Mutating a minibinder against a bacterial glutathione peroxidase

A loop tryptophan stood out in the binding site on the target, glutathione peroxidase from Bacteriovorax stolpii, where the first helix of an 81-residue minibinder lay against it. All structures and changes in binding described here were computed, not measured.

Target sequence: MKGDIYQFELNNQDHEKFSLEEYRGKTFMIVNVTSDCTMTYQDKKLEKLYQKYKDQGLHILAIPSSNFNTVSGQNLKHYSFPVAEEVSVRGKNQHPLYDYLTHEAPEAVEQFYSIAKKAFIAQKMDEGMVTDVLWNYEKFLIGKDGEIIQRFSSEIEPDDSRIARAIEGQILF

Starting binder: SQREEDEKLVRTLLMEIEMFLRYGKAKLAKEPNKKAVDLARKNGFDDLLETREKLHEKMKKITAGNPKRKKEIEDFIKEVQ

Here is the predicted structure of the unmutated complex.
């Protein structure tokens, strides 16, 4: 629902609570990140995406998660855009924001047919839904009115033309 | 360009391999591993071949304490060398 996303709260890296109300009227992208996977090369591409569009109104919020890590570890990320305190993005302890995001946008733009869904179907121990976040580096683009414009699967990189077109469609003022 | 598309495909295949190994489905990782190696060699993506080796070493390390998973990972690595 439009405007419902602004009710959600997270903590920043100093363990201080903040509300997504800070993003009201802004185009912003939410990305779940980690330091423990083969996709960490996307960190530099996320920074480049932010630098390209920040002066035109794009915001990015990185949300660390250990849901897909093979070892326990602290998720420390350093970007020029904000990084929240770690949350769970799926499963029993899923943060309410991710419950909302995945119910409002159950399908993601994909490039190589449901690779994440195949892996999820093969696993037998995770209680989450196939429509929940399936891997690291999923992206949700939120428009200026709080509507989820597009969800992008992990393999859709920040420099993908589909991401650029979606952002440019939202940054008209 | 075809080279940029090939790089993206190799990186996606590495993600697929990582997911299958994480969830105990090493047999399903064999085909994507072969395709990733062939394509990376064709294009000279040595950094991606190194990423693959680091993934294999990580999986050996984290499964060392579970005999079933350890054998699964060792058999996979041996077969896909």
């Amino acid at each position: 629902m439009k405007g419902d996303i602004y009710q959600f709260e997270l903590n920043n890296q100093d363990h201080e609570k903040f509300s997504l109300e800070e993003y009201r009227g802004k185009t912003f992208m939410i990305v779940n990140v980690t330091s423990d996977c083969t996709m960490t090369y996307q960190d530099k591409k996320l920074e480049k995406l932010y630098q390209k569009y920040k002066d035109q109104g794009l915001h990015i919020l990185a949300i660390p998660s250990s849901n897909f890590n093979t070892v326990s570890g602290q998720n420390l990320k350093h970007y020029s855009f904000p990084v929240a305190e770690e949350v769970s993005v799926r499963g029993k302890n899923q943060h309410p924001l991710y419950d909302y995001l995945t119910h409002e946008a159950p399908e993601a733009v994909e490039q190589f047919y449901s690779i994440a869904k195949k892996a999820f179907i093969a696993q037998k121990m995770d209680e989450g839904m196939v429509t929940d976040v399936l891997w690291n580096y999923e992206k949700f683009l939120i428009g200026k009115d709080g509507e989820i414009i597009q969800r992008f699967s992990s393999e859709i990189e920040p420099d993908d033309s589909r991401i650029a077109r979606a952002i440019e469609g939202q940054i008209l003022f | 360009s075809q080279r940029e598309e090939d790089e993206k495909l190799v990186r996606t295949l590495l993600m697929e391999i990582e997911m299958f190994l994480r969830y105990g489905k090493a047999k399903l990782a064999k085909e994507p591993n072969k395709k990733a190696v062939d394509l990376a060699r064709k294009n000279g993506f040595d950094d991606l071949l190194e990423t693959r080796e680091k993934l294999h070493e990580k999986m050996k390390k984290i499964t060392a304490g579970n005999p079933k998973r350890k054998k699964e990972i060792e058999d996979f690595i041996k077969e896909v060398q």

Binder residues M15, E18, M19 and R22 gathered around that tryptophan, W135. E18 also hydrogen-bonded to target T38, while binder K8, E16 and K58 formed salt bridges with target D159, K118 and D36, respectively. Each variant was made from the incumbent, the best binder so far.

The binder with K8R and M15V was predicted to bind far less avidly than the incumbent. R8 paired with target E157 and D159, but V15 kept only target M39, losing I115 and W135. Valine's short reach may have been responsible, though the two mutations were not separated.

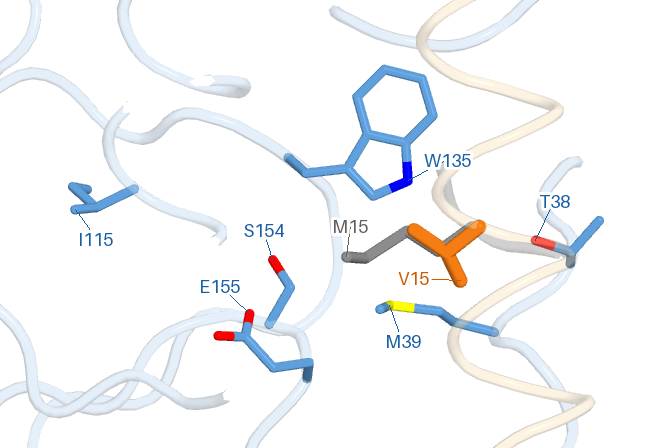
M15V near target M39, I115 and W135, with the old side chain gray, the new one orange and target residues blue. Dashes in these pictures mark polar contacts in a single prediction; the description keeps to bonds found in a majority of the models.

With R11Y in place, modelled binding was weaker. Tyrosine touched target Y41 as arginine had, while binder E16 switched its salt bridge from target K118 to K117. Removing a positive charge near target E157 was a plausible cost.

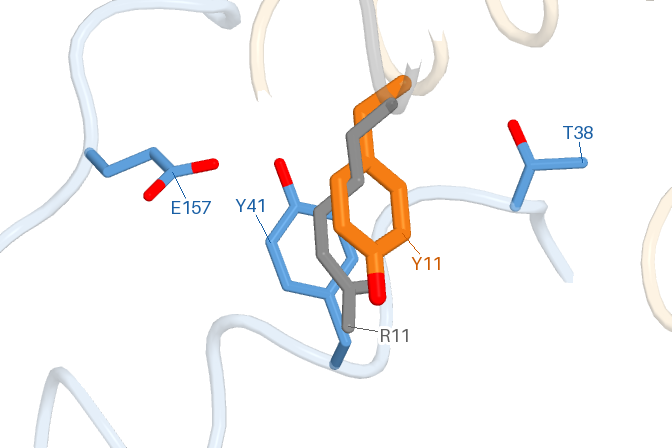
R11Y beside target Y41 and E157.

The model suggested that M15V with K58N left affinity lower than before. V15 again lost target I115 and W135, and position 58 traded its salt bridge with target D36 for a hydrogen bond to the N69 backbone. Either loss could have mattered.

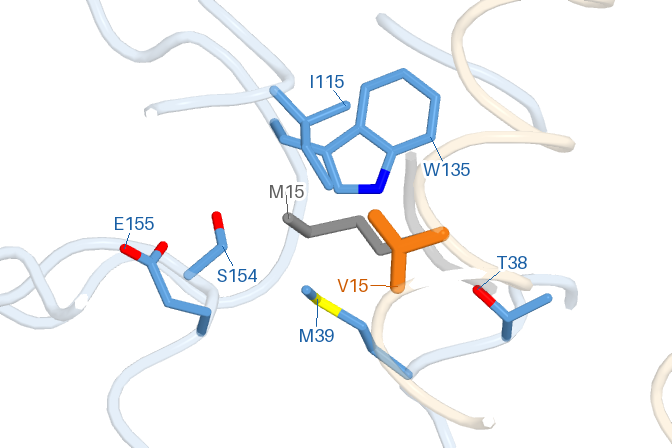
M15V among target M39, I115 and W135.

The computed verdict on M15I was much poorer binding. Isoleucine touched target M39 and E155 but missed I115 and W135. Since valine had missed the same residues, hydrophobicity alone seemed insufficient: the position probably needed methionine's long, unbranched chain.

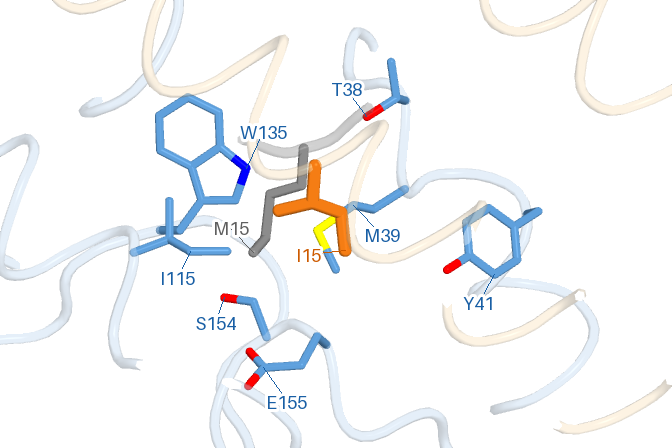
M15I with target M39, I115, W135 and E155.

Introducing M19Y was expected to weaken binding. Tyrosine kept target A119 and W135 and reached Q123 and M125, but left A116, and binder E16 lost its salt bridge. The rigid ring may have gained its new contacts at its neighbours' expense.

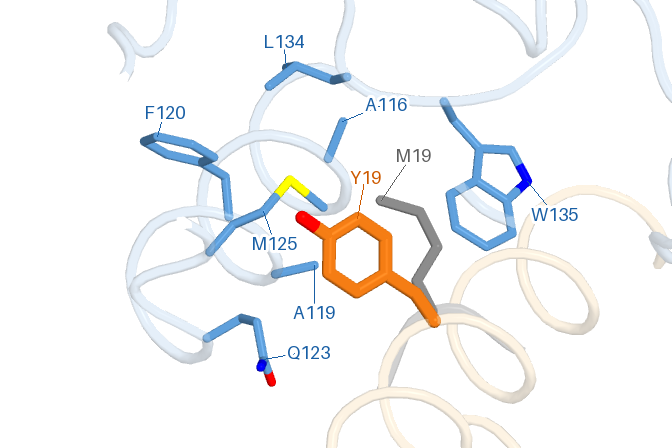
M19Y near target A116, Q123, M125 and W135.

The R11K binder was predicted to bind about as avidly as the incumbent and was not adopted. Lysine stayed against target Y41 and formed a salt bridge with E157, but also approached the positive K45. Attraction and repulsion perhaps cancelled.

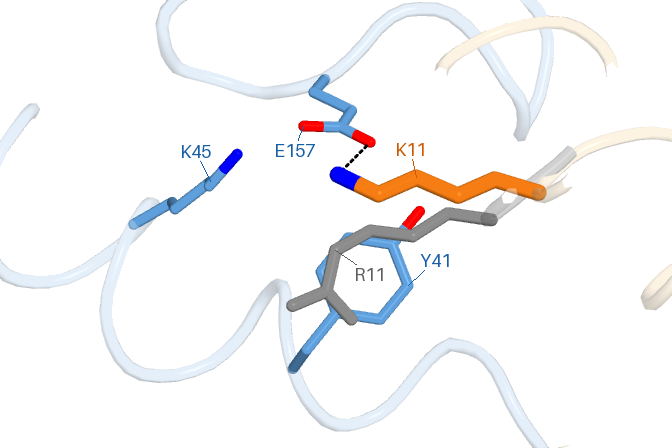
R11K beside target Y41, K45 and E157.

With R11E, computed binding was far weaker. Arginine had rested against target Y41, whereas this variant could not be placed reliably. Repulsion from target E157 would fit the pattern of lysine being tolerated, neutral tyrosine costing something and glutamate costing more.

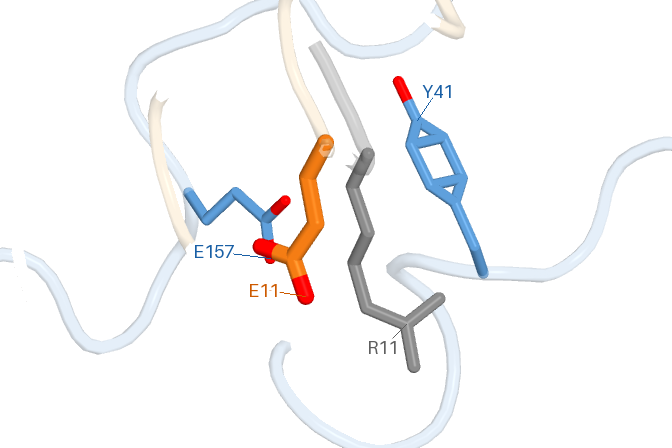
R11E with target Y41 and E157.

Together, L9P and R11I left modelled affinity far lower. The original residues had touched target F112 and Y41, respectively, but no dependable complex emerged for comparison. Proline, lacking a backbone amide hydrogen, may have disrupted the first helix, while isoleucine removed a positive charge.

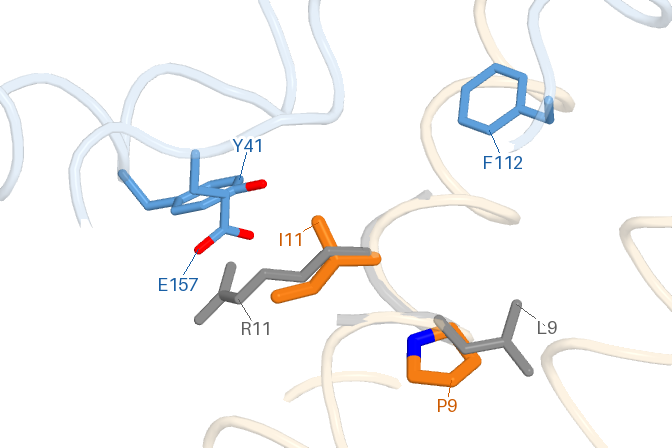
R11I and L9P with target Y41, F112 and E157.

For T12V, the verdict was steady predicted binding, and the incumbent stayed. Valine, similar in shape to threonine, retained target F112 and E155 while losing I115. The threonine hydroxyl therefore appeared dispensable.

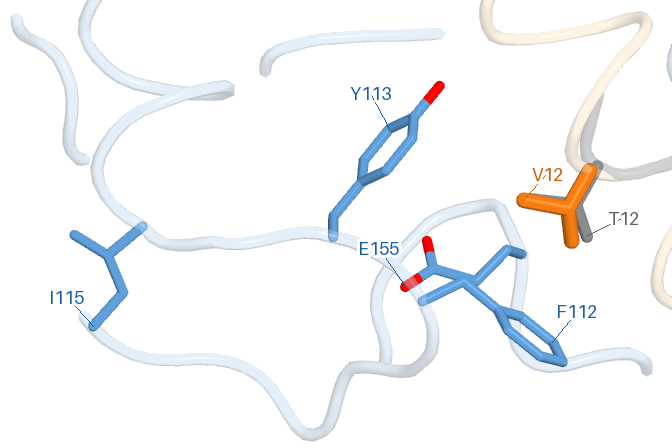
T12V near target F112, I115 and E155.

Introducing R11H and E18F was expected to weaken binding greatly, and the resulting structure was too uncertain to interpret. Phenylalanine could not supply glutamate's hydrogen bonds to target T38, and histidine would be mostly uncharged beside target Y41, so both mutations were suspect.

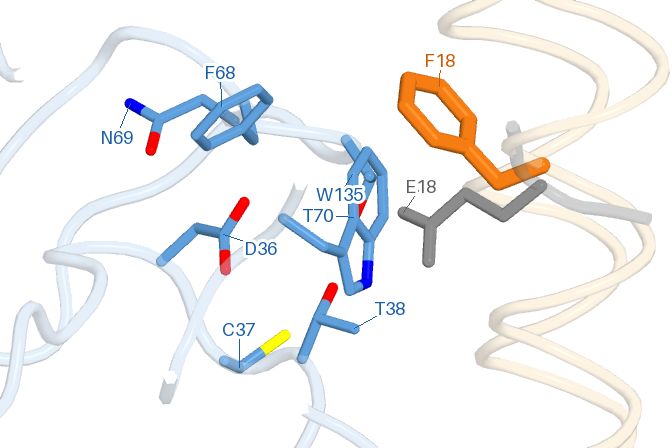
E18F with target C37, T38 and W135.

A binder carrying E16K and E18D was predicted to bind less avidly. Position 16 gave up target I115 and the K118 salt bridge, touching F112 instead. The shorter D18 still hydrogen-bonded to target T38 but no longer to its backbone, and it lost C37. Charge reversal and reduced reach could both have contributed.

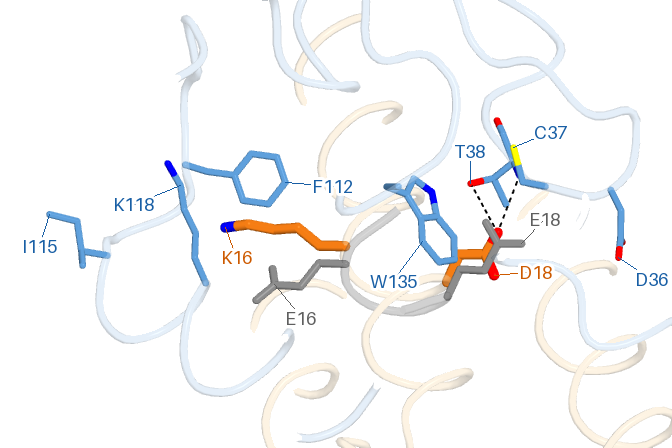
E18D and E16K near target C37, T38, F112 and K118.

With E18L alone, modelled binding was far weaker. Leucine touched only target T70, abandoning C37, W135 and the hydrogen bonds to T38. This suggested that glutamate anchored the helix by accepting hydrogen bonds from the target loop, which a hydrocarbon side chain cannot do.

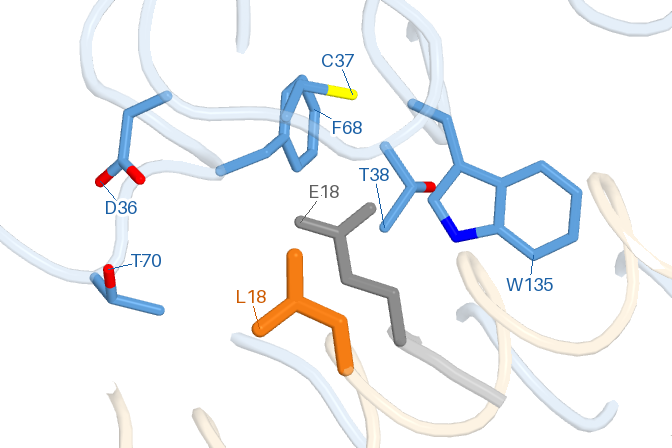
E18L among target C37, T38, T70 and W135.

The model suggested that R22F with M59Y left affinity higher than before, and this variant became the incumbent. F22 lost arginine's hydrogen bonds to the backbone of target N67 and F68 but stayed against F68, T70 and W135. On the binder's third helix, Y59 settled against target T70, which methionine had only grazed. A ring at position 22 plausibly suited its aromatic neighbours, although neither mutation was tested alone.

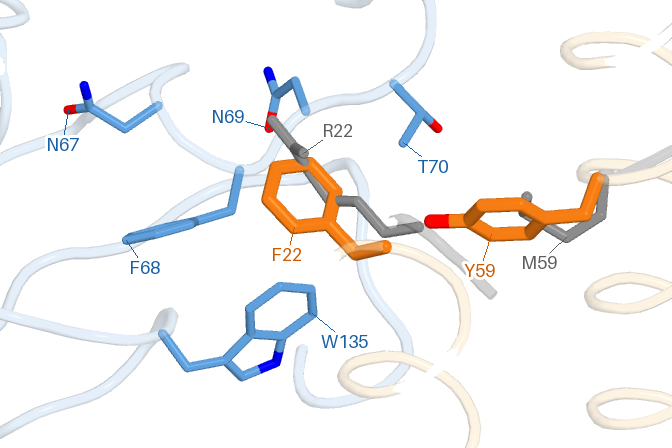
R22F and M59Y beside target F68, T70 and W135.

The computed verdict on M19L with F22I was sharply worsened binding. L19 kept target W135 and exchanged A116 for A119, while I22 touched the same residues as phenylalanine. These small contact changes did not explain so large a drop; branched side chains may simply have fitted less well.

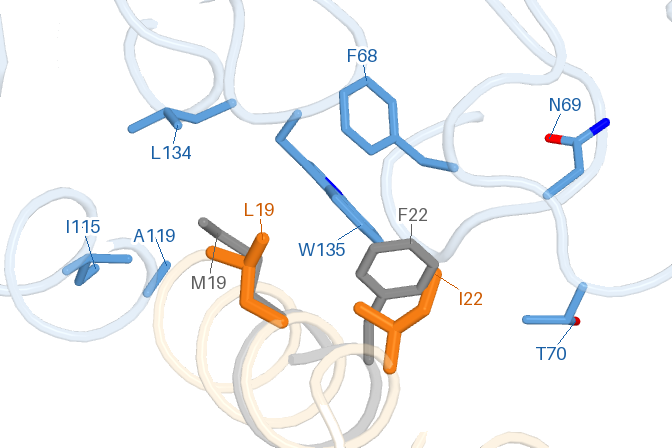
F22I and M19L near target F68, A119 and W135.

Introducing K8N and E18R was expected to weaken binding severely, and no trustworthy arrangement was found. Asparagine removed the charge that had paired with target D159, and arginine put a hydrogen-bond donor where glutamate had engaged target T38. Either could have been damaging.

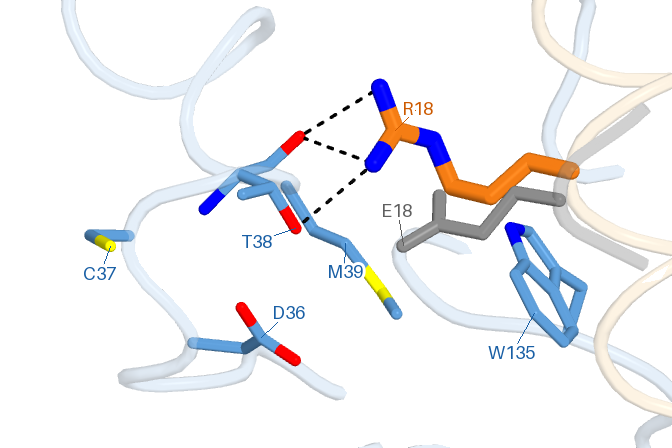
E18R with target C37, T38 and W135.

The K25R binder was predicted to bind about as avidly as the incumbent and was not kept. This binder loop residue moved from target A122 and Q123 to F120 and the like-charged K124, losing its hydrogen bond to the A122 backbone. Its exact partners seemed to matter little.

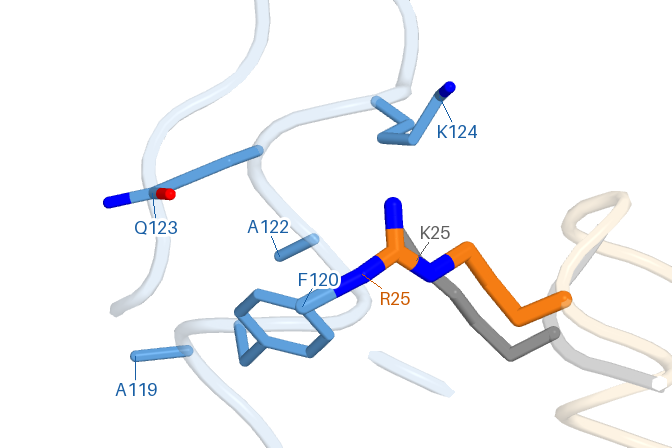
K25R near target F120, A122, Q123 and K124.

With Y59H in place, modelled binding was about the same, so tyrosine stayed. Histidine only brushed target T70, where tyrosine had made fuller contact. That hinted, without proving it, that F22 had supplied more of the earlier gain.

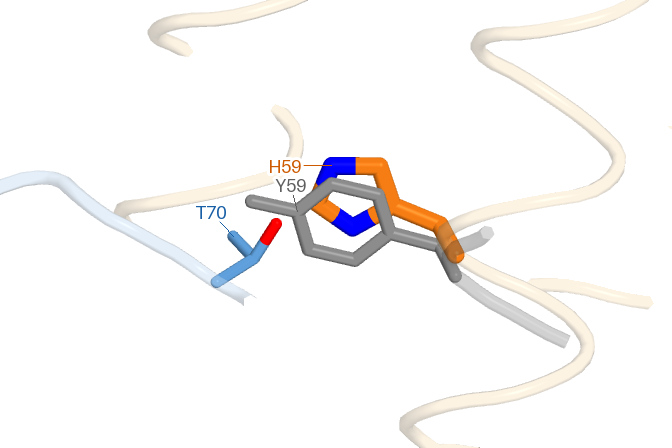
Y59H beside target T70.

The model suggested that F20G raised affinity, and this variant became the incumbent. Phenylalanine had lain against target I115 and A119, whereas glycine scarcely reached I115. However, binder E16 gained a hydrogen bond to the I115 backbone, and binder M19 gained target S114 and I115. Removing the ring may have let this stretch of the target settle closer.

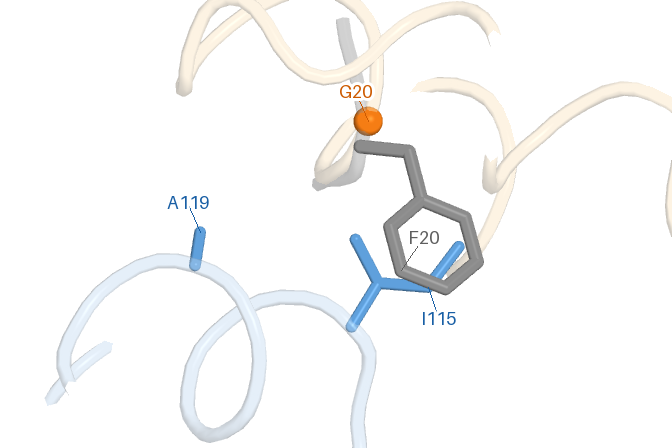
F20G near target I115 and A119.

The best design overall carried R22F, M59Y and F20G, and was predicted to bind far better than the starting binder.

Final binder: SQREEDEKLVRTLLMEIEMGLFYGKAKLAKEPNKKAVDLARKNGFDDLLETREKLHEKYKKITAGNPKRKKEIEDFIKEVQ

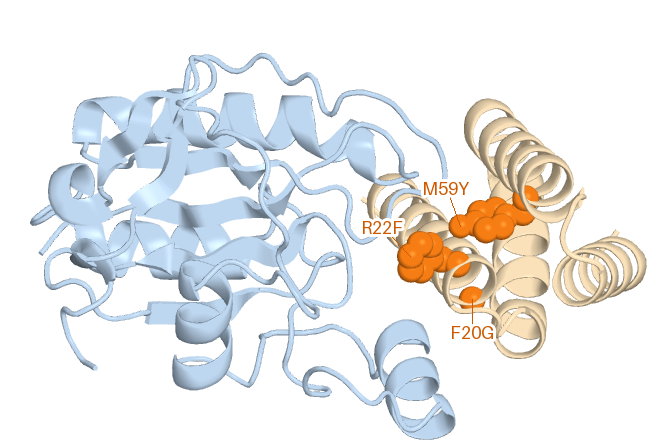
The final complex, with the target pale blue, the binder pale orange and the changes F20G, R22F and M59Y as orange spheres.

Taken together, the predictions favored a first helix that surrounded target W135 with well-fitted side chains: flexible methionines at binder positions 15 and 19, glutamate at 18 to hydrogen-bond with target T38, and probably an aromatic ring at 22 against target F68. They preferred glycine to phenylalanine at 20, and a positive residue at 11 near target Y41 and E157. Binder K8 and K58 kept their salt bridges, though neither was tested alone, and positions 12, 25 and 59 tolerated the substitutions tried.

The predictions argued against short, branched residues at binder position 15, tyrosine at 19, an acid at 11 and loss of the glutamate at 18. Proline within the first helix also looked best avoided, although that evidence came only from a paired mutation.